A nanobody against a Bacillota glycosyltransferase, substitution by substitution

The starting design is a 124-residue nanobody that rests its CDR2 and CDR3 loops on a surface of helices and strands in a family 2 glycosyltransferase from Bacillota. All structures and binding outcomes here are computed, and none comes from an experiment. Numbering is sequential along each chain, with no antibody scheme applied.

Target, possibly one domain of the protein: MSENKEPLVTTVITTYKRKPEIVKRALDSIVGQTYDNIEIFVVNDCPTDKKLIEDLKNMIASSSGDRTVHYIVVEKNGGACRARNIALEKAKGKYFACLDDDDEWLPKKIELQVRALEEHPDAVIAYCNAVIRYADIGKETVRFNKKTK

Starting nanobody: QVQLVESGGGLVQPGGSLRLSCAASGFTRRNYPIAWFRQAPGKEREGVSWLDIYFGETTYVDSVKDRFTISRHNANNTVYLQMNMLKPEDTAIYYCAALPFNIETEDSSFFDYWGQGTQVTVSS

The predicted pose of the binder on its target:
């Protein structure tokens, strides 16, 4: 069998007025995934708290390991959906997954969900806490989980 | 240990050109943001140009748009600032600065790594 490059997965944590150590647990669970080809967005939806902005920057710098990480501070608070859309507009991944800033994934979450999606290329998962098929052929609004939380 | 070293400054006549270089070493990631700032005598340090290597985006302060071009040479991990049509108001110490990972910011206070600066003087 020829070597296959794993498709890129974009992962997003959106956060608003959350203690950095809580966000760290979410971030660590993405950094610790068995799946290698991940890019990570951390979108801070609180532009007015300069200390929190700096504390999150320092936490991300120390916790992100070798992962590709992007830290975005929004210009104006707009809520979790708007914050996720900012990351979606910049995402390079074939798949898109978001994680709440107070939650964490089991280590094989991404590996197993990508495997399932690759085996069923016509399947679409429309949950925020799940890997979502990100249309490479044309960027349409990708539905996030509307019912979990 | 991260190091940034600027070079290419000097004295030039108005309308002239210079190319500044910023050699970066010691980074563990290949896709870190890098930017040029400048500080004129008696003024605060201001941003000039920003390069987001991962997204391939460049940004310029309005006063240098269409005259300055920021670029990266991948083979030697060097960032350049090509400065054309230089004016006396471009006289400043030019600094390159970098972040350890991709942070979307133009604010100098978030940049962790700074070079020593290189003097650009545009004499009338």
């Amino acid at each position: 069998m020829s070597e296959n490059k794993e498709p890129l997965v974009t992962t997003v944590i959106t956060t608003y007025k959350r203690k950095p150590e809580i966000v760290k647990r979410a971030l660590d669970s993405i950094v610790g995934q068995t799946y290698d080809n991940i890019e990570i967005f951390v979108v801070n939806d609180c532009p007015t708290d300069k200390k929190l902005i700096e504390d999150l920057k320092n936490m991300i710098a120390s916790s992100s390991g070798d992962r590709t990480v992007h830290y975005i501070v929004v210009e104006k608070n707009g809520g979790a959906c708007r914050a996720r859309n900012i990351a979606l507009e910049k995402a390079k991944g074939k798949y898109f997954a978001c994680l709440d800033d107070d939650d964490e994934w089991l280590p094989k979450k991404i590996e197993l969900q990508v495997r399932a999606l690759e085996e069923h290329p016509d399947a679409v998962i429309a949950y925020c806490n799940a890997v979502i098929r990100y249309a490479d052929i044309g960027k349409e609004t990708v539905r996030f989980n509307k019912k979990t939380k | 240990q991260v190091q940034l070293v600027e070079s290419g400054g000097g004295l030039v006549q108005p309308g002239g050109s210079l190319r500044l270089s910023c050699a970066a070493s010691g980074f563990t990631r290949r896709n870190y943001p890098i930017a040029w700032f400048r500080q004129a005598p008696g003024k605060e340090r201001e941003g000039v140009s920003w390069l987001d290597i991962y997204f391939g985006e460049t940004t310029y302060v309005d006063s240098v748009k269409d005259r300055f071009t920021i670029s990266r040479h991948n083979a030697n991990n060097t960032v350049y600032l090509q400065m054309n049509m230089l004016k006396p108001e471009d006289t400043a110490i030019y600094y390159c600065a970098a972040l350890p990972f991709n942070i979307e910011t133009e604010d100098s206070s978030f940049f962790d790594y700074w070079g020593q600066g290189t003097q650009v003087t545009v004499s009338s």

In CDR3, Phe101 lies between the target's helical Lys57, Ile60 and Ala61 and its strand residues Val69 and Tyr71. The nanobody's Asn102 and Glu104 make backbone hydrogen bonds with that tyrosine, while Glu104 and Asp112 form salt bridges with target Lys90 and Lys57, respectively. In CDR2, Tyr54 and Phe55 cover the target's His70 and Lys92, and in CDR1, Arg29 hydrogen bonds to target Ser64 and the Gly65 backbone. This is the first working design, the one each new design is built from and compared with until another replaces it.

The first design makes the substitution F55Q and is predicted to bind much more weakly. Phe55 lies against the target's Phe41, His70 and Lys92, whereas the glutamine variant has no reliable pose. A flexible amide is probably a poor substitute for a flat, nonpolar ring beside those aromatic residues.

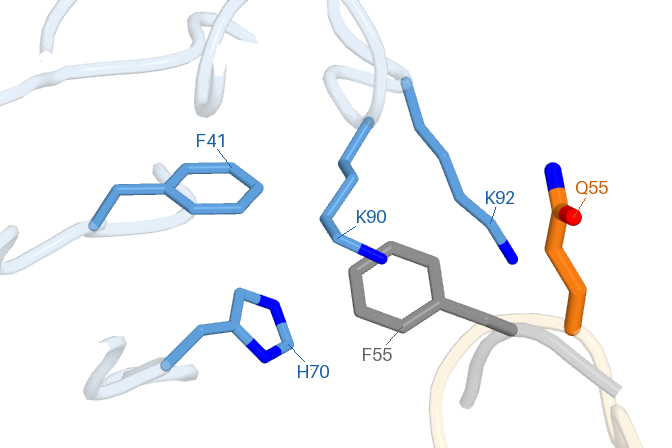
F55Q laid onto the earlier pose near target Phe41, His70, Lys90 and Lys92, with the old side chain gray, the new one orange and target residues blue. Only one of the repeated predictions is pictured each time, with dashes for its possible hydrogen bonds; only those that persist from model to model count as bonds in the text.

With Y54W, F55M and F101V together, the modelled interaction gets far weaker, and the nanobody cannot be placed with confidence. Tryptophan lacks the hydroxyl with which Tyr54 can hydrogen bond to target Glu39, methionine removes a ring, and valine is short for the space Phe101 fills. Any of these could be responsible.

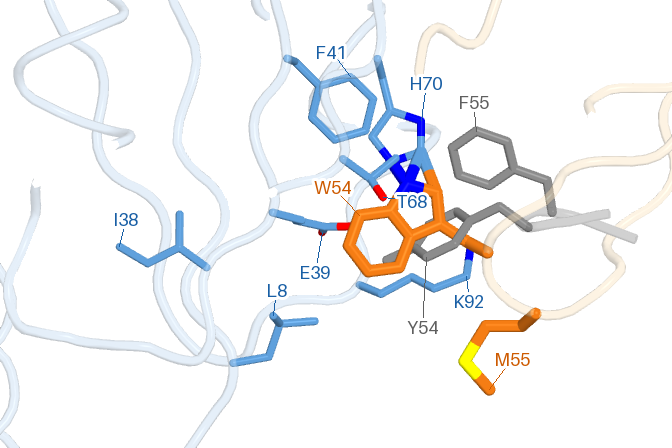
Y54W and F55M with target residues including Glu39, Phe41, His70 and Lys92.

For F55R alone, the predicted effect is strongly negative. No dependable pose emerges, but arginine would put a positive charge near target Lys92. Since neutral glutamine fares badly too, loss of the phenyl ring is the simpler shared explanation.

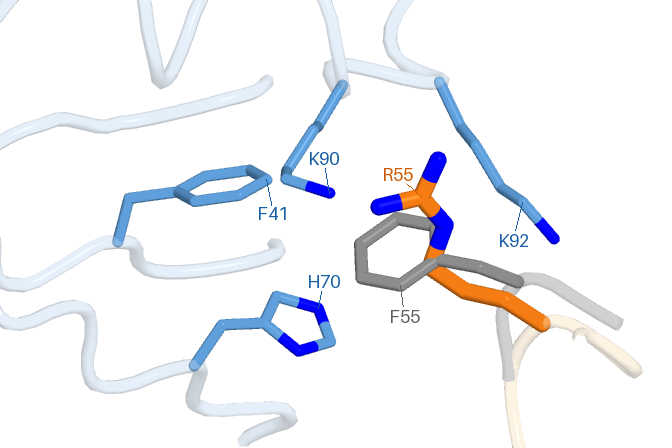
F55R overlaid on the earlier pose beside target Phe41, His70, Lys90 and Lys92.

Pairing F101L with F110Y gives a design predicted to bind far more weakly, with an uncertain placement. Leucine may not span the gap between target helix and strand as Phe101 does. Tyrosine adds a hydroxyl to a ring that rests on target Ile53, and the two effects cannot be separated.

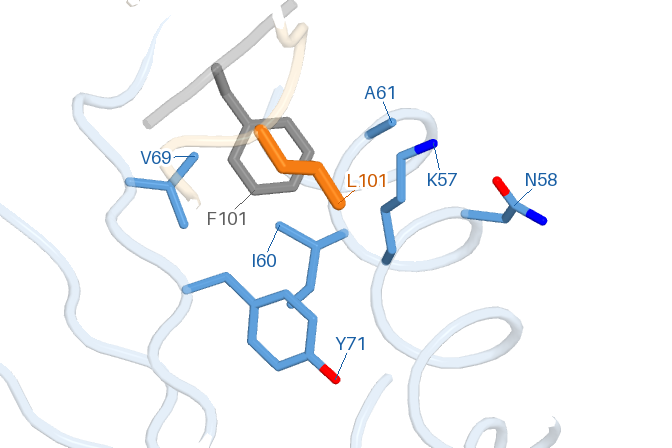
F101L placed on the earlier pose among target Lys57, Ile60, Ala61, Val69 and Tyr71.

Next come Y54T, E104D and D112N, and the modelled interaction weakens sharply. There is no trustworthy pose to inspect. Threonine is probably too short to reach target Glu39, aspartate may fall short of target Lys90, and asparagine gives up the charge that pairs with target Lys57.

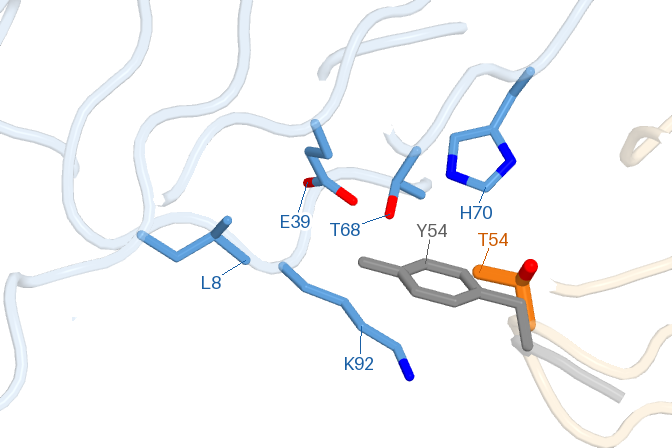
Y54T superimposed on the earlier pose near target Glu39, Thr68, His70 and Lys92.

E57W has a large negative predicted effect. The nanobody's Glu57 has no steady target contact in the working design and the variant has no clear pose, so contacts do not explain this. A bulky indole might disturb CDR2, or an acid might be useful near target Lys90.

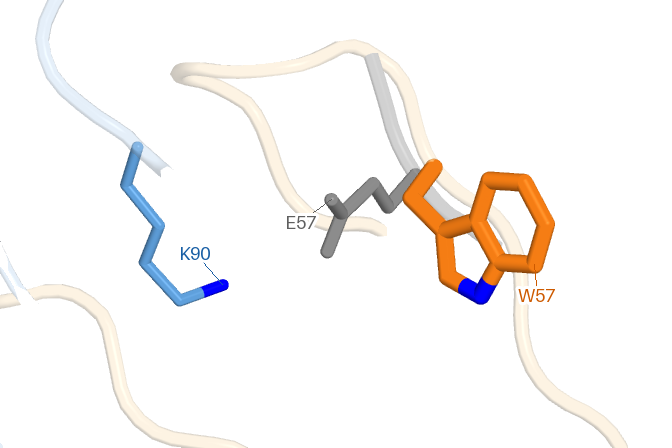
E57W laid onto the earlier pose with target Lys90.

A design combining P33Y, E57D and S109E is predicted to bind more weakly. None of the original residues touches the target consistently, and the variant's placement is unresolved, leaving the cause unknown.

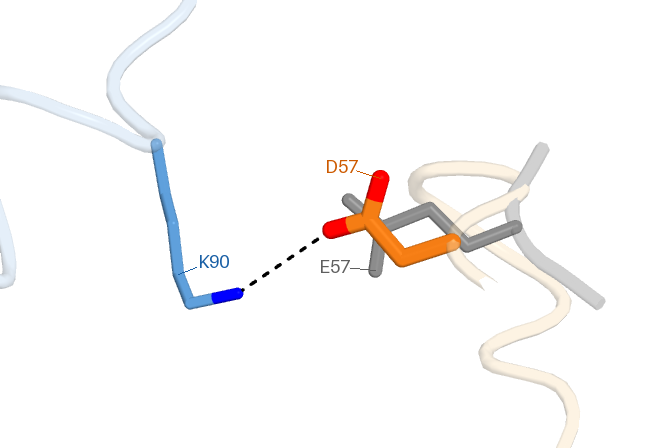
E57D shown with target Lys90.

When I103T and D112G are introduced, the modelled interaction gets much weaker and no convincing pose remains. Ile103 leans on target Lys57 and Tyr71, and Asp112 pairs with the same lysine. Shrinking one and removing the other's side chain plausibly loosens the hold on that residue.

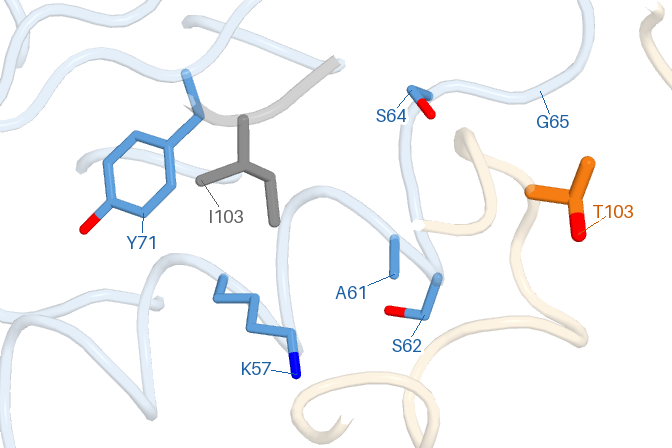
I103T set onto the earlier pose with target residues including Lys57, Ala61 and Tyr71.

The predicted effect of F55Y with N102A is also very negative, again without a settled pose. Alanine cannot reproduce the side-chain hydrogen bond from Asn102 to target His70, and tyrosine must find room for a hydroxyl. The pair does not show whether tyrosine alone would be tolerated.

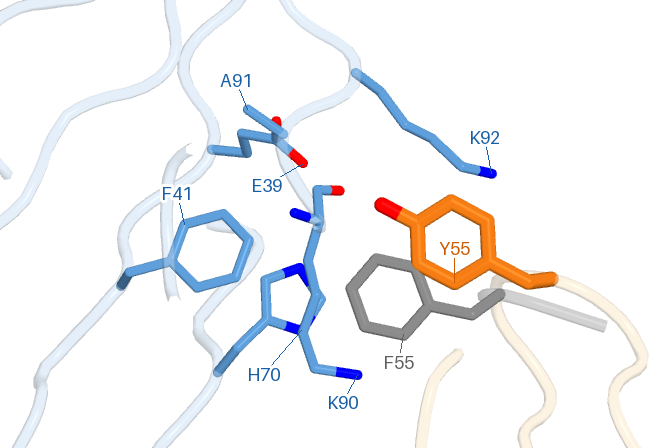
F55Y overlaid on the earlier pose near target Glu39, Phe41, His70 and Lys92.

With T105I, the nanobody is predicted to bind more tightly. Thr105 has no steady contact, and isoleucine only grazes target Ile53. Elsewhere, though, the nanobody's Glu57 gains a salt bridge with target Lys90, Asp107 gains one with target Lys50, and Phe110 also settles against Lys50. The benefit may therefore be indirect, through how the loops sit. This becomes the working design.

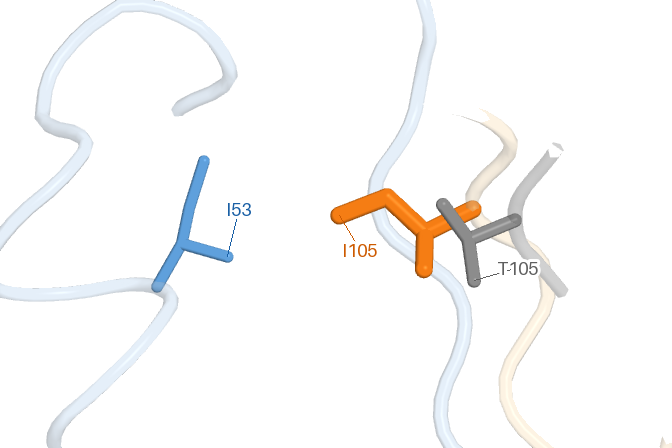
T105I beside target Ile53.

Adding F55N and F101E makes the modelled interaction far weaker, and the pose becomes uncertain. Phe55, which now also touches target Lys90, gives way to a small amide. Glutamate would bring a charge among target Ile60, Ala61 and Val69, where shedding its water is likely to be costly.

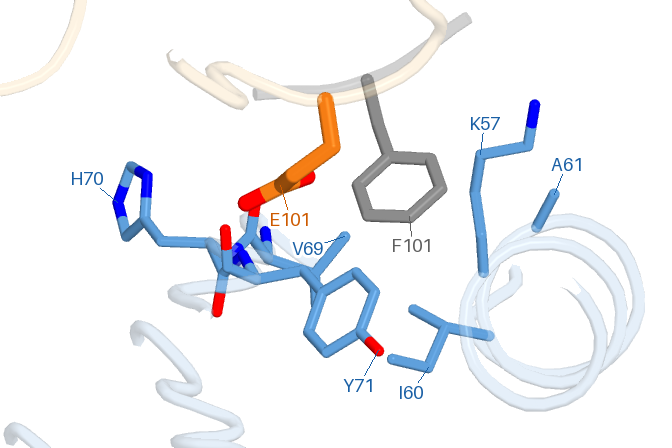
F101E laid onto the earlier pose among target Lys57, Ile60, Ala61, Val69 and Tyr71.

For D52N, E57D and I103F together, the predicted effect is positive. Phe103 keeps the isoleucine's contacts with target Lys57 and Tyr71 and extends to target Ile53 and Val73. The nanobody's Asp57 preserves the Lys90 salt bridge, and position 52 stays out of steady contact. A close approach between the like charges of nanobody Asp112 and target Glu54 also disappears. The larger nonpolar surface of Phe103 is an appealing explanation, although it is not isolated. All three substitutions enter the working design.

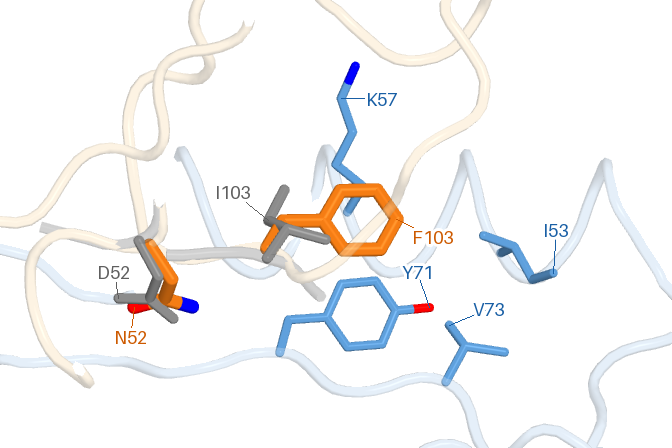
I103F and D52N with target Ile53, Lys57, Tyr71 and Val73.

The design carrying Y54L, F101I and F110Y is predicted to bind more weakly. Leu54 retains only the contact with target His70, losing Thr68 and the hydrogen bonds to Glu39 and Lys92. Ile101 still touches the target helix but no longer reaches Val69 or Tyr71 on the strand. Tyr110 keeps its predecessor's contacts and adds target Lys50. Meanwhile, Arg29 loses its bond to target Ser64, and Asp112 again approaches target Glu54. The smaller side chains at 54 and 101 seem the likeliest causes.

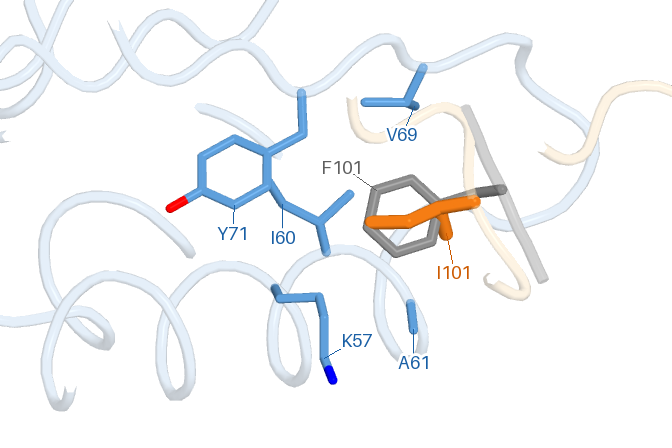
F101I with target Lys57, Ile60, Ala61, Val69 and Tyr71.

With F101Y, F103I and F110Y, the modelled interaction weakens greatly and the nanobody has no reliable placement. Position 103 reverts to isoleucine, which had the smaller footprint. Tyr101 keeps a ring but may push its hydroxyl into a mostly nonpolar site, though its share of the loss is unknown.

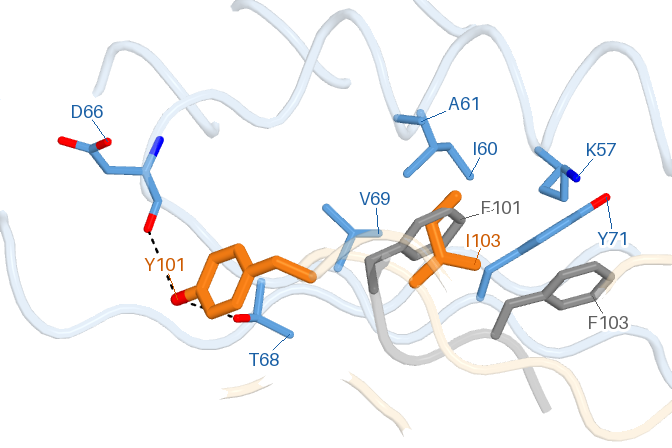
F101Y and F103I with target residues including Lys57, Ile60, Val69 and Tyr71.

D107Y on its own has a strongly negative predicted effect. Asp107 forms a salt bridge with target Lys50, which neutral tyrosine cannot do. The variant yields no clear pose, so the lost charge pair is an inferred cause, and the added bulk could matter too.

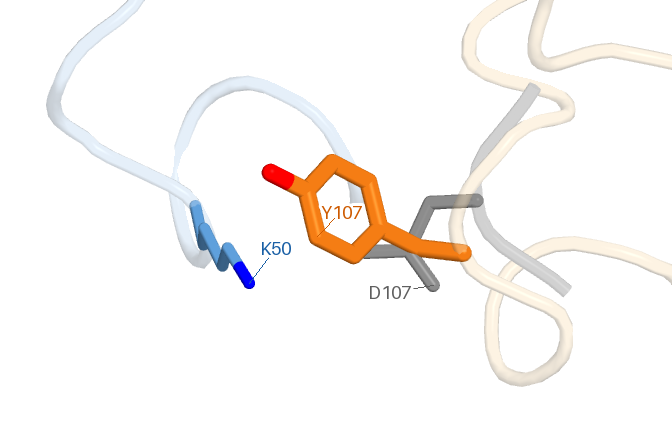
D107Y placed on the earlier pose next to target Lys50.

The combination of P33Y and G56D is predicted to bind more tightly. Neither position contacts the target steadily, before or after. The nanobody's Arg29 gains a hydrogen bond to the backbone of target Ala61, while Asp112 moves unfavorably close to target Glu54. These contacts explain little, and a change in loop shape is only a possibility. Both substitutions join the working design, even though P33Y appeared earlier in a combination with a negative predicted effect.

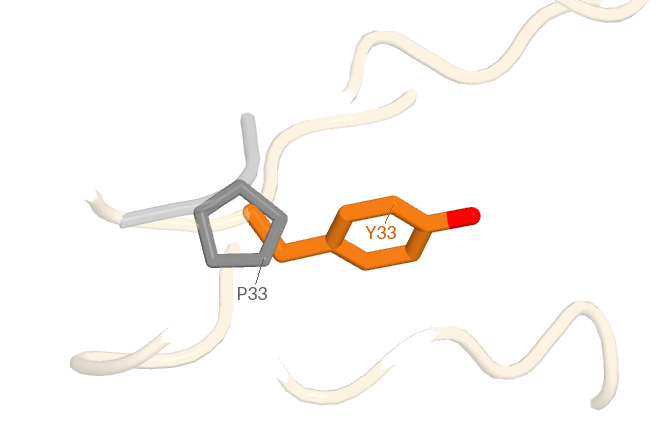
P33Y, with no target residue close enough to be drawn.

Y54F with F101L makes the modelled interaction much weaker. Phe54 stays against target Thr68 and His70 but loses the hydrogen bonds to Glu39 and Lys92. Leu101 keeps target Lys57, Ile60 and Tyr71 but misses Ala61 and Val69. The nanobody's Arg29 loses its hydrogen bonds, and Glu104 loses its backbone pairing with target Tyr71. New contacts from Leu99 to target Lys57 and from Phe103 to target Ile53 evidently do not compensate. These two conservative substitutions seem to unsettle the wider interface.

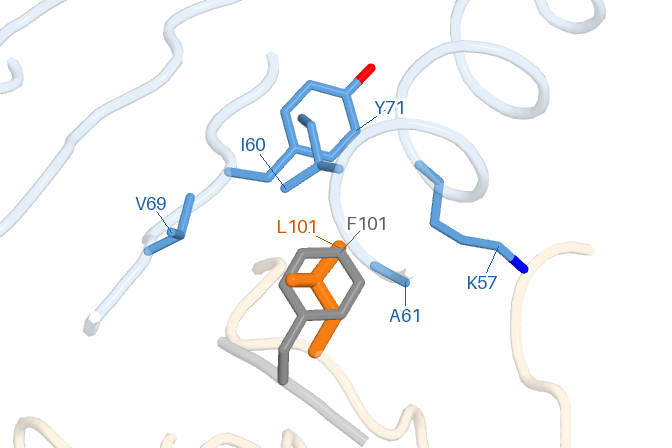
F101L among target Lys57, Ile60, Ala61, Val69 and Tyr71.

With R30S, I53T and S109E, the nanobody is predicted to bind more weakly. Its positions 30 and 53 have no steady target contact in either form, and Glu109 actually gains a salt bridge with target Lys50, so contacts do not account for the result. S109E occurs in two designs with negative predicted effects, but never alone.

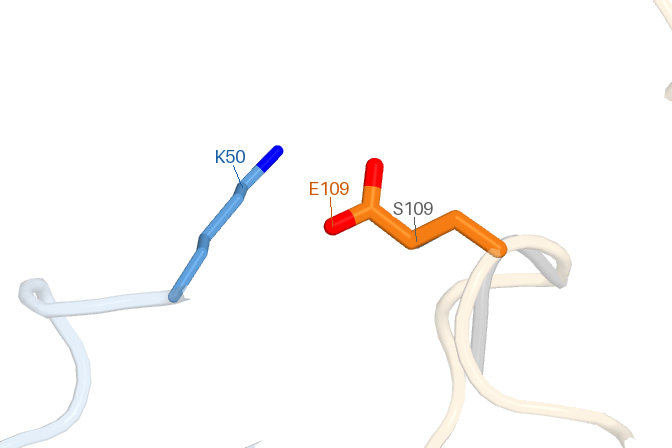
S109E beside target Lys50.

The best design overall is therefore the working design carrying P33Y, D52N, G56D, E57D, I103F and T105I. It is predicted to bind much more tightly than the start, with moderate confidence in the modelled interface.

Final nanobody: QVQLVESGGGLVQPGGSLRLSCAASGFTRRNYYIAWFRQAPGKEREGVSWLNIYFDDTTYVDSVKDRFTISRHNANNTVYLQMNMLKPEDTAIYYCAALPFNFEIEDSSFFDYWGQGTQVTVSS

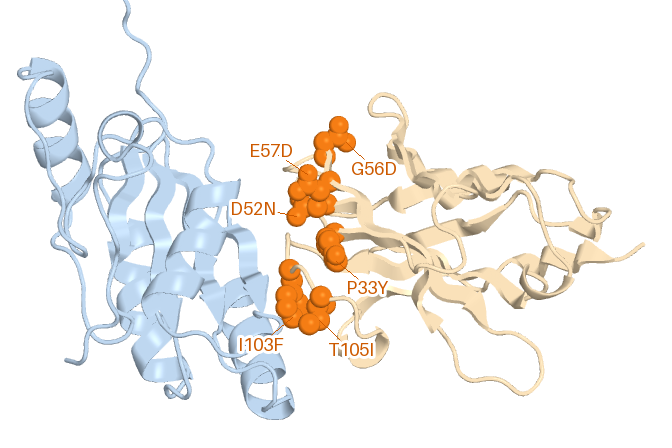
The whole final complex, with the target pale blue, the nanobody pale orange and side chains that differ from the start as orange spheres.

Against this target, the predictions favor an aromatic core. Phe101 bridges the target's helix and strand, Phe55 covers target Phe41 and His70, and Tyr54 supplies both a ring and a hydrogen bond to target Glu39. Only position 55 is tested alone, but every design altering one of these three is predicted to bind more weakly. The favored design extends that core with nonpolar Phe103 and Ile105 at target Val73, and Phe110 at target Ile53. It also keeps the backbone pairing of Asn102 and Glu104 with target Tyr71, the hydrogen bond from Asn102 to target His70, and those from Arg29 to target Ala61 and Ser64.

Around the core, the predictions favor acids facing the target's lysines: nanobody Asp57 and Glu104 for Lys90, Asp107 for Lys50, and Asp112 for Lys57. They argue against shrinking the central rings or making them polar, against bulky aromatics at nanobody positions 57 and 107, and against assuming that one more salt bridge will improve a design.